# Reading a nanobody interface on a bacterial adenylate kinase, change by change

Target, adenylate kinase from Candidatus Magasanikbacteria bacterium: MKDIVILLGVPGSGKGTQAQNLINKFGYCHISTGNLLRELEKKQHLTELEKAELEKMHNGMLVSDEFIYTLVFDAILACVNQKGKVILDGAIRTLEQAKRYHDFFVTNNIVEHISAVELHIPDTVIEERLRIRIESGEGRDDDKDPEAIKHRILLQGNTALAPIVDFYKQKGLLQSVDGTQSIGSVFTLLCDAIR

Starting binder, a 120-residue nanobody: QVKLQQSGGGLVQPGGSLRLSCAASESISRFYAMGWYRQAPGNQRELVATIFIDGIIVYADSVKGRFTISRDNAKNTVYLQMNNLEPGDTAVYYCNLYALGYWDRDLDYWGQGTQVTVSS

Adenylate kinase moves phosphate groups between adenine nucleotides. Residues are numbered sequentially along each chain shown, so the nanobody numbers follow no antibody scheme. Every statement about structure or binding here comes from computation, not from a laboratory measurement.

The starting nanobody meets the target in two broad areas. Its CDR2 loop lies along a target helix, where F52 packs on L154 and L155, T50 and V58 pack on L154, and I56 packs on P163. Its long CDR3 loop reaches target residues G34, L37, R38 and M57, and also R93, L155 and Q156. Between them, R30 in CDR1 packs on target L62, bonds to the backbone of V63 and forms a salt bridge, a pairing of opposite charges, with D65. The site is therefore mixed: nonpolar patches with arginines set among them.

## 1. D54S/Y102S/W103I

What happens when CDR2 takes D54S while CDR3 takes Y102S and W103I?

Prediction: this variant ranks better than the starting design, and all three changes are carried forward. Y102 had packed on target L37, M57, V63 and I68, with a side-chain hydrogen bond to the backbone of V63; S102 makes only light contact there. W103 had packed on G34, R38, E41 and M57, while I103 packs on L37, R38 and M57. Residue 54 grazes P163 either way. Perhaps the smaller, nonpolar I103 suits L37 and M57, but the three effects can't be separated.

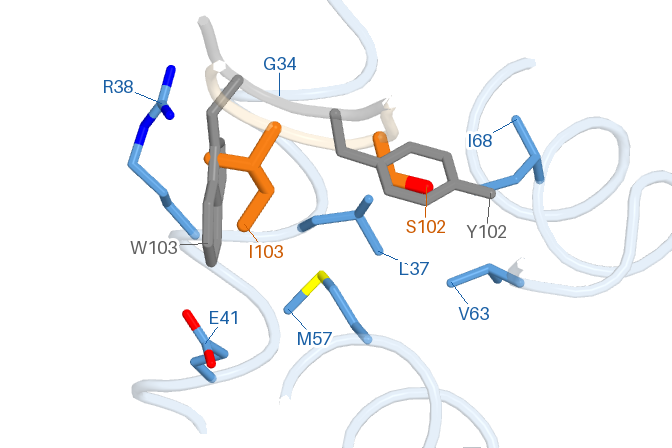
Y102S and W103I beside target residues G34, L37, R38, E41, M57, V63 and I68, with the old side chains gray, the new ones orange and the target's blue. Each close-up shows one of several predicted models, with close polar atoms joined by dashes; the text follows the consensus of the predictions, so the two can differ.

## 2. N96G/S102R

Can CDR3 accept N96G together with S102R?

Prediction: affinity is far lower than for the best design so far, which stays unchanged. N96 had lightly touched target H151, and S102 had sat close to T33, G34, L37, M57 and V63. The model places neither new residue with confidence, so there are no new contacts to interpret. One inference is that a long, charged arginine is a poor match for the nonpolar L37, M57 and V63, though N96G may contribute too.

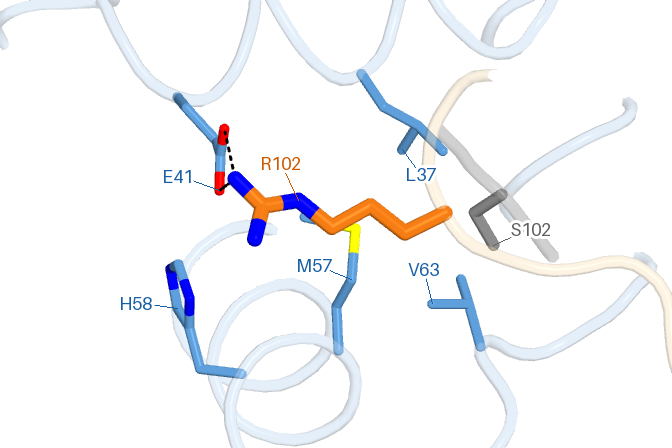
S102R near target residues L37, E41, M57, H58 and V63.

## 3. Y98F/A99F/L100P

What do Y98F, A99F and L100P do to the middle of CDR3?

Prediction: the variant ranks far worse, and the best design so far is kept. Most packing survives: F98 still packs on target L155, F99 on L62 and P100 on R93, where P100 also gains a backbone hydrogen bond. What goes missing is the hydrogen bond from Y98 to Q156, along with a salt bridge between R105 and D142. Losing the tyrosine hydroxyl may hurt, but these contacts don't fully explain so large a drop.

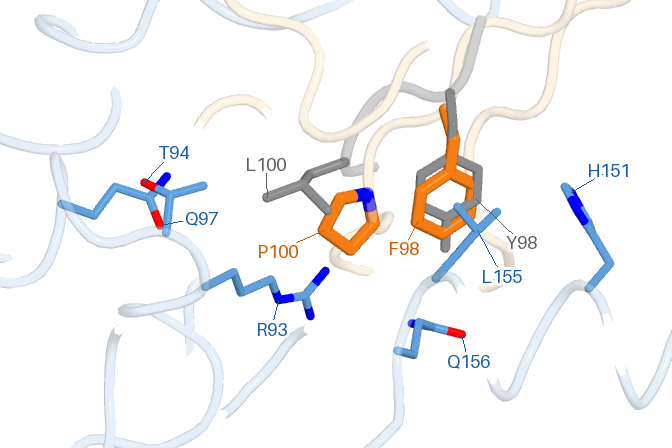
Y98F and L100P beside target residues R93, T94, Q97, H151, L155 and Q156.

## 4. R105M/D106Y

Can R105M and D106Y replace two neighboring charges in CDR3?

Prediction: the paired changes are expected to reduce affinity, so neither is kept. R105 had formed a salt bridge with target D142 while lying near the like-charged R140; M105 only brushes R93. D106 had paired with R93 and hydrogen-bonded to Q156, whereas Y106 packs on R140 and Q156 and bonds to R140. The likely cost is charge, since a neutral tyrosine can't form a salt bridge with R93. D104 also loses its salt bridge with R38.

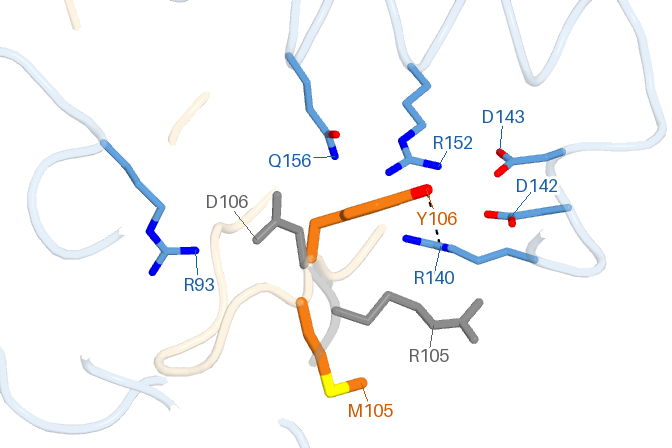
D106Y and R105M near target residues R93, R140, D142, D143, R152 and Q156.

## 5. R105K

Does it matter if residue 105 in CDR3 goes from arginine to lysine, R105K, with nothing else altered?

Prediction: predicted affinity is about the same, and the best design so far stays as it is. R105 had bridged to target D142; K105 keeps the positive charge but merely touches R140. As a single change, this suggests that the D142 salt bridge adds little, perhaps because the like charge of R140 lies close by.

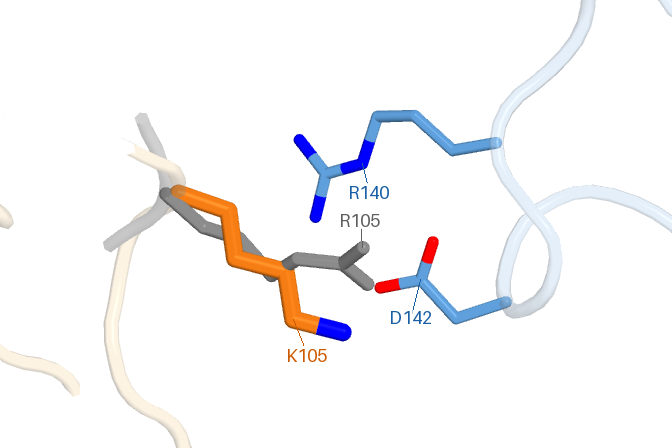
R105K beside target residues R140 and D142.

## 6. R30W/F52L/V58W

How does the interface respond to R30W in CDR1 combined with F52L and V58W in CDR2?

Prediction: a large loss of affinity, with the best design so far retained. The original R30 packs on target L62, bonds to the backbone of V63 and pairs with D65. F52 covers L154, L155 and A160, and V58 packs on L154. None of the three replacements has a confident position, so the fault can't be assigned to one of them. It is at least clear that tryptophan lacks the charge R30 uses to pair with D65.

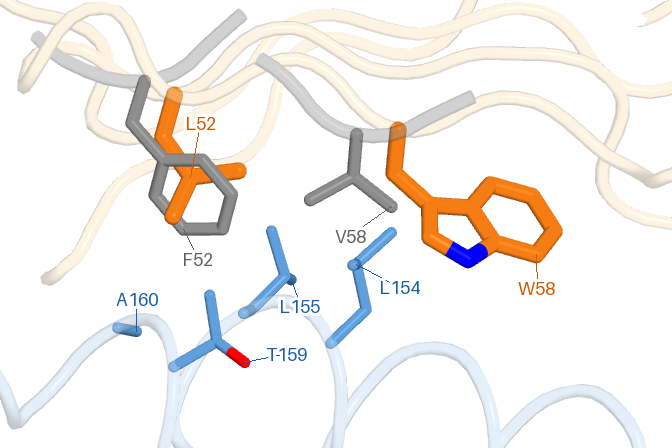
F52L and V58W beside target residues L154, L155, T159 and A160.

## 7. T50V/Y98I

Would T50V in CDR2 and Y98I in CDR3, both toward more nonpolar side chains, help?

Prediction: the variant ranks worse, and neither change is carried forward. V50 packs on target L154 just as T50 did. I98 still packs on L155 but has no hydrogen bond to Q156, which isoleucine's side chain can't form. That is a plausible reason for the decline, though not a proven one: A99 also stops packing on L62, and R105 loses its salt bridge with D142.

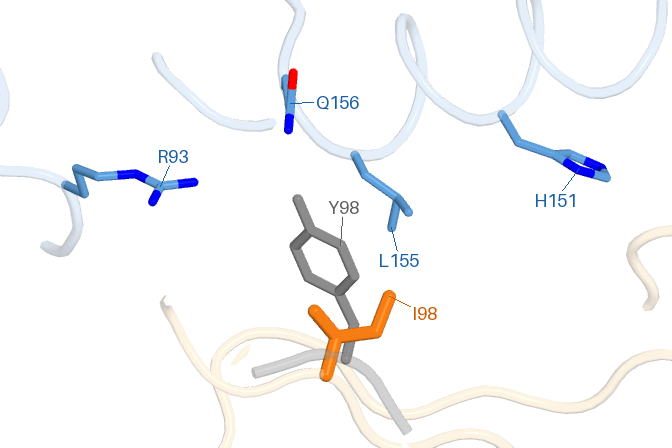
Y98I near target residues R93, H151, L155 and Q156.

## 8. R105K/D106P

What if R105K is joined by D106P in CDR3?

Prediction: affinity is far lower than for the best design so far, which is kept. D106 had formed a salt bridge with target R93 and a hydrogen bond to Q156; P106 barely reaches Q156. K105 has no steady contact. Because R105K alone leaves the prediction about the same, the damage points to D106P, at least in this pairing. Proline has neither the charge nor the polar side chain to replace what aspartate does here.

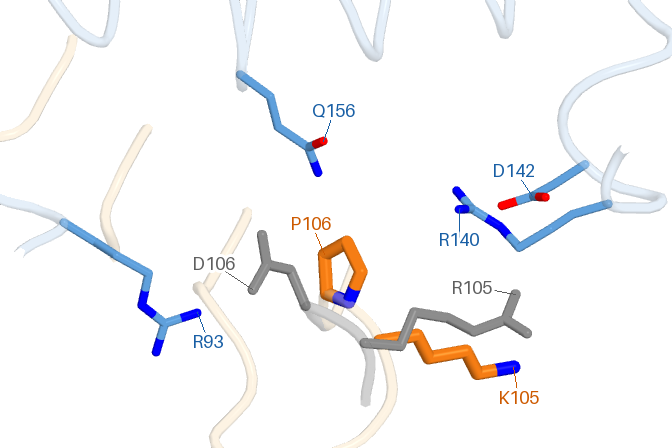
D106P and R105K near target residues R93, R140, D142 and Q156.

## 9. I56E/Y98N/L100E

Can the interface take more polar side chains through I56E in CDR2 and Y98N and L100E in CDR3?

Prediction: this variant ranks far worse, leaving the best design so far in place. I56 had packed on target P163, Y98 had packed on L155 and bonded to Q156, and L100 had packed on R93. No replacement is confidently placed. A negative charge at position 56 seems ill suited to nonpolar P163, but the three changes arrive together and can't be ranked by blame.

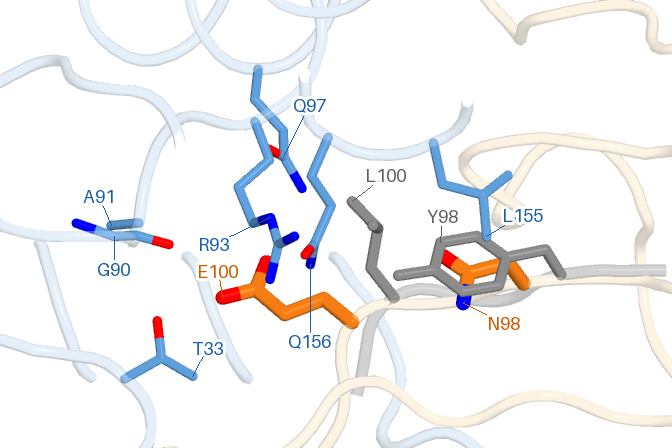
L100E and Y98N near target residues T33, G90, A91, R93, Q97, L155 and Q156.

## 10. D104V/L107R

What do D104V and L107R, which remove one charge from CDR3 and add another, do?

Prediction: predicted affinity decreases, and the best design so far does not change. D104 had formed a salt bridge with target R38, while V104 makes no steady contact. L107 had lightly touched G60 and L62, and R107 packs on G60. The lost charge pairing at R38 is a reasonable explanation, although L107R and the loss of A99 packing on L62 could also matter.

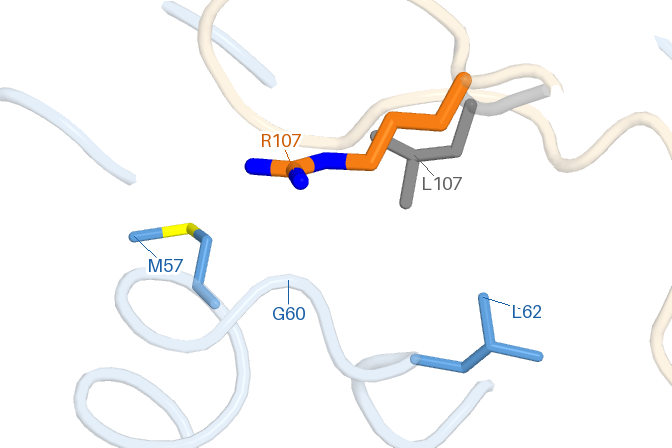
L107R beside target residues M57, G60 and L62.

## 11. N96Q

Does a slightly longer side chain of the same kind, N96Q in CDR3, improve the reach toward the target?

Prediction: the variant ranks worse, so N96 stays. N96 had only grazed target H151, yet Q96 packs on it, and D108 gains packing on the same histidine. Contact increases while predicted affinity falls. The contacts don't explain this result, which is a useful reminder that more touching is not always better.

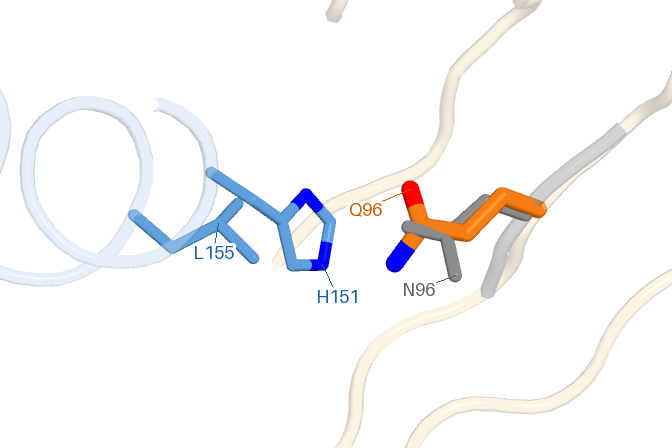
N96Q beside target residues H151 and L155.

## 12. I56M

Can I56M put a different nonpolar side chain at the far end of CDR2?

Prediction: no real difference is expected, and I56 stays in the best design so far. I56 packs on target P163, while M56 packs on neighboring T159, and Y32 stops packing on A160. A fair inference is that this spot accepts more than one nonpolar side chain of moderate size.

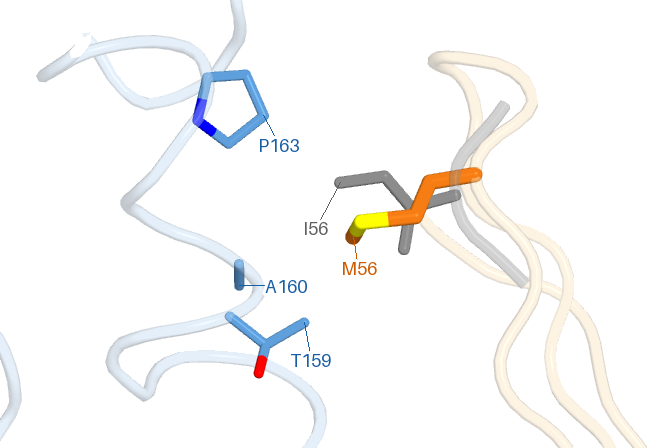
I56M near target residues T159, A160 and P163.

## 13. Y109T

How much does the tyrosine near the end of CDR3 contribute, judged by Y109T alone?

Prediction: the variant ranks level with the best design so far, which is left unaltered. Y109 had used its side chain to hydrogen-bond to the backbone of target G60, and T109 has no steady contact. Meanwhile, I103 gains packing on G34 and L107 on L62. The G60 bond therefore looks dispensable, or its loss is offset by these small gains.

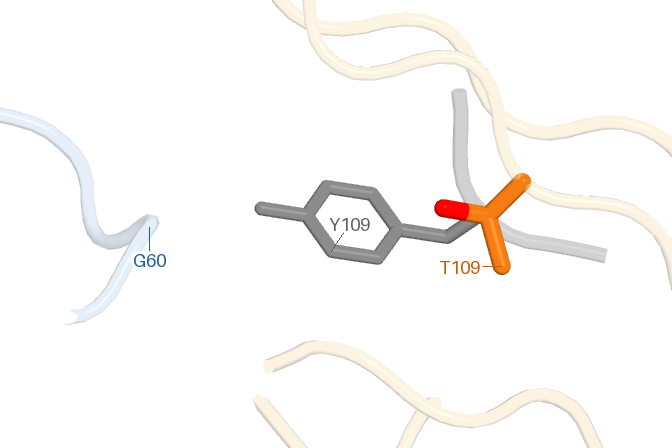
Y109T beside target residue G60.

## 14. L107W/Y109F

What happens when L107W and Y109F bring two aromatic changes to this end of CDR3?

Prediction: a gain in affinity, and both changes join the best design so far. L107 had only lightly touched target G60 and L62; W107 packs on G60. F109 stays near G60 without the tyrosine's hydrogen bond. R105 loses its contacts with R140 and D142, while S54 now packs on P163. The broad tryptophan may help by covering more surface, but the two changes were not tested apart.

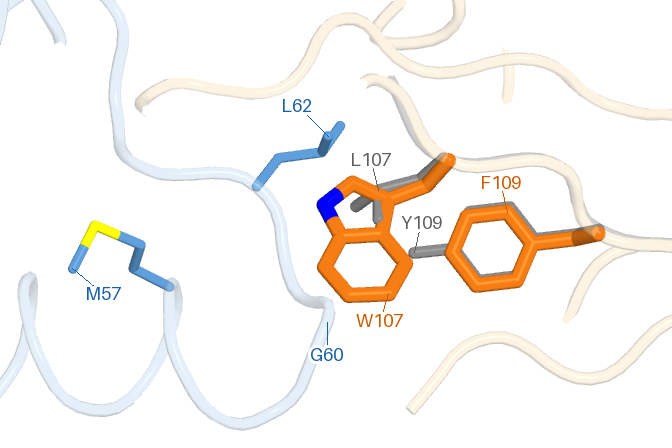
L107W and Y109F near target residues M57, G60 and L62.

## 15. V58L

Is there room for a larger nonpolar side chain in CDR2, through V58L?

Prediction: the variant is expected to reduce affinity, so V58 is retained. V58 packs on target L154, but L58 packs on T159 instead, and T50 loses its own packing on L154. R30 gains a hydrogen bond to the backbone of L62, evidently without making up the difference. The extra size probably disturbs the close fit around L154.

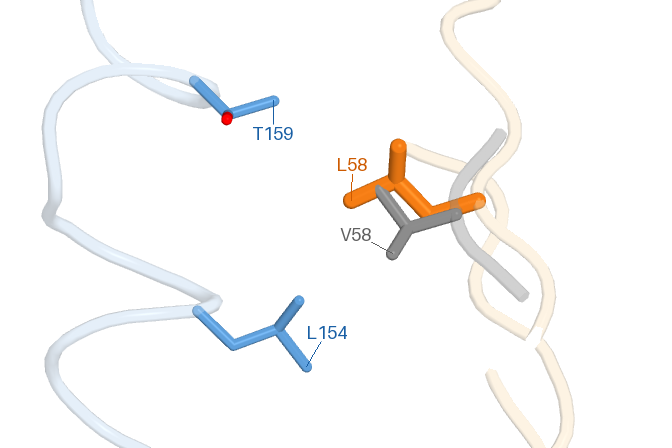
V58L beside target residues L154 and T159.

## 16. Y32F

Does the hydroxyl on the CDR1 tyrosine matter, as tested by Y32F?

Prediction: this variant ranks better, and F32 is carried forward. Y32 had packed on target T94 and A160 and hydrogen-bonded to the backbone of A160. F32 keeps the packing and gives up the bond, while F52 gains packing on T159. The single change suggests that the aromatic ring matters more here than the hydroxyl, perhaps because a less polar side chain suits A160.

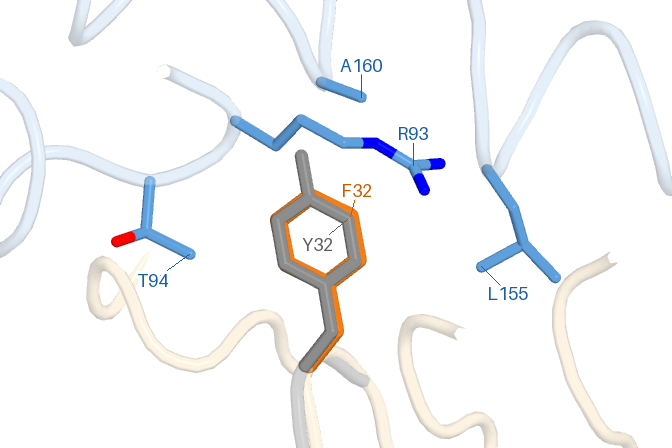
Y32F near target residues R93, T94, L155 and A160.

## 17. L100Q/G101D

Can L100Q and G101D make the CDR3 stretch facing R93 more polar?

Prediction: affinity is far lower, and the best design so far remains. L100 had packed on target R93; Q100 only skims R93, L155 and Q156. D101 gains a backbone hydrogen bond to R93, and D106 a salt bridge with R140. Against that, D104 loses its salt bridge with R38, I103 its packing on R38, and S102 its backbone bond with G34. The weakened hold on R38 may explain part of the drop.

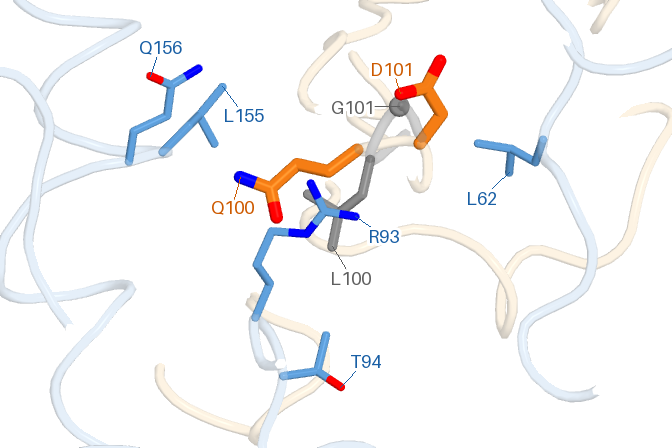
L100Q and G101D beside target residues L62, R93, T94, L155 and Q156.

## 18. D104P/D106E

Are the CDR3 aspartates replaceable, by proline in D104P and by the longer glutamate in D106E?

Prediction: the variant ranks far worse, and neither change is kept. P104 packs on target R38 but can't form the salt bridge that D104 made. E106 keeps the salt bridge with R93 yet loses the hydrogen bond to Q156. F52 also stops packing on L155, and I103 on R38. Losing the charge at position 104 is a likely contributor, though the two changes can't be separated.

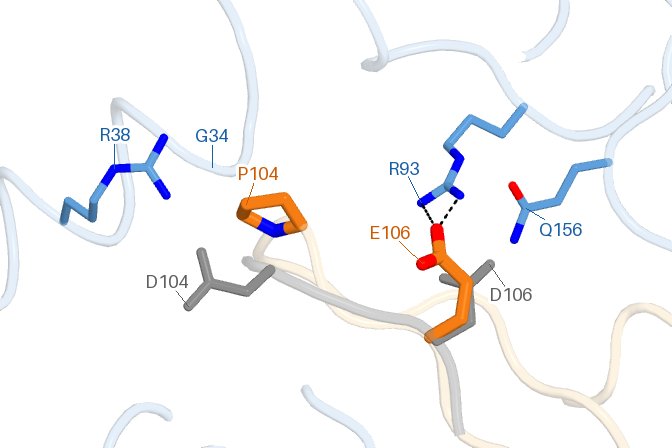
D106E and D104P near target residues G34, R38, R93 and Q156.

## The best design overall

The best design is the variant that added Y32F. It carries six changes from the start, D54S/Y102S/W103I/L107W/Y109F/Y32F, and its predicted affinity is far higher than the starting design's.

Final binder: QVKLQQSGGGLVQPGGSLRLSCAASESISRFFAMGWYRQAPGNQRELVATIFISGIIVYADSVKGRFTISRDNAKNTVYLQMNNLEPGDTAVYYCNLYALGSIDRDWDFWGQGTQVTVSS

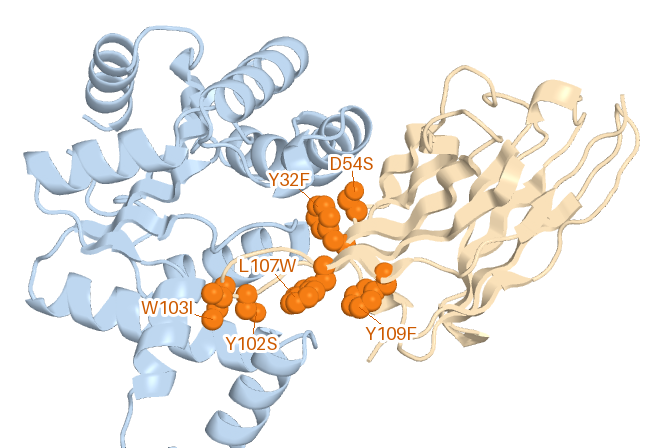
The whole final complex, with the target pale blue, the binder pale orange and the side chains that differ from the start shown as orange spheres.

## What this target wants from a binder

Along the target helix from L154 to P163, the predictions favor a snug nonpolar surface. F52 and V58 supply it, and V58L alone ranks worse. Position 56 tolerates isoleucine or methionine, while a glutamate there appears only in a variant that fares far worse. At position 32, phenylalanine is favored over tyrosine, the clearest single gain.

In CDR3, the predictions favor aspartates facing the target's arginines: D104 for R38 and D106 for R93. Every variant that replaces either one ranks lower, always with another change present. D106P is the best isolated, because its partner R105K is neutral alone. Even glutamate at 106 sits in a much poorer variant, so charge alone may not be enough. Y98, which combines an aromatic ring with a bond to Q156, and L100, which packs on R93, also look worth keeping, though their replacements were never tested singly.

Near L37 and M57, a small S102 beside a nonpolar I103 belongs to a favored combination, while arginine at 102 appears in a far weaker one. W107 over G60 is likewise favored together with F109. Positions 105 and 109 look more forgiving, and N96 is better left alone. Above all, the predictions advise against putting charge on the nonpolar patches, removing it opposite the arginines, or judging a change by its number of contacts alone.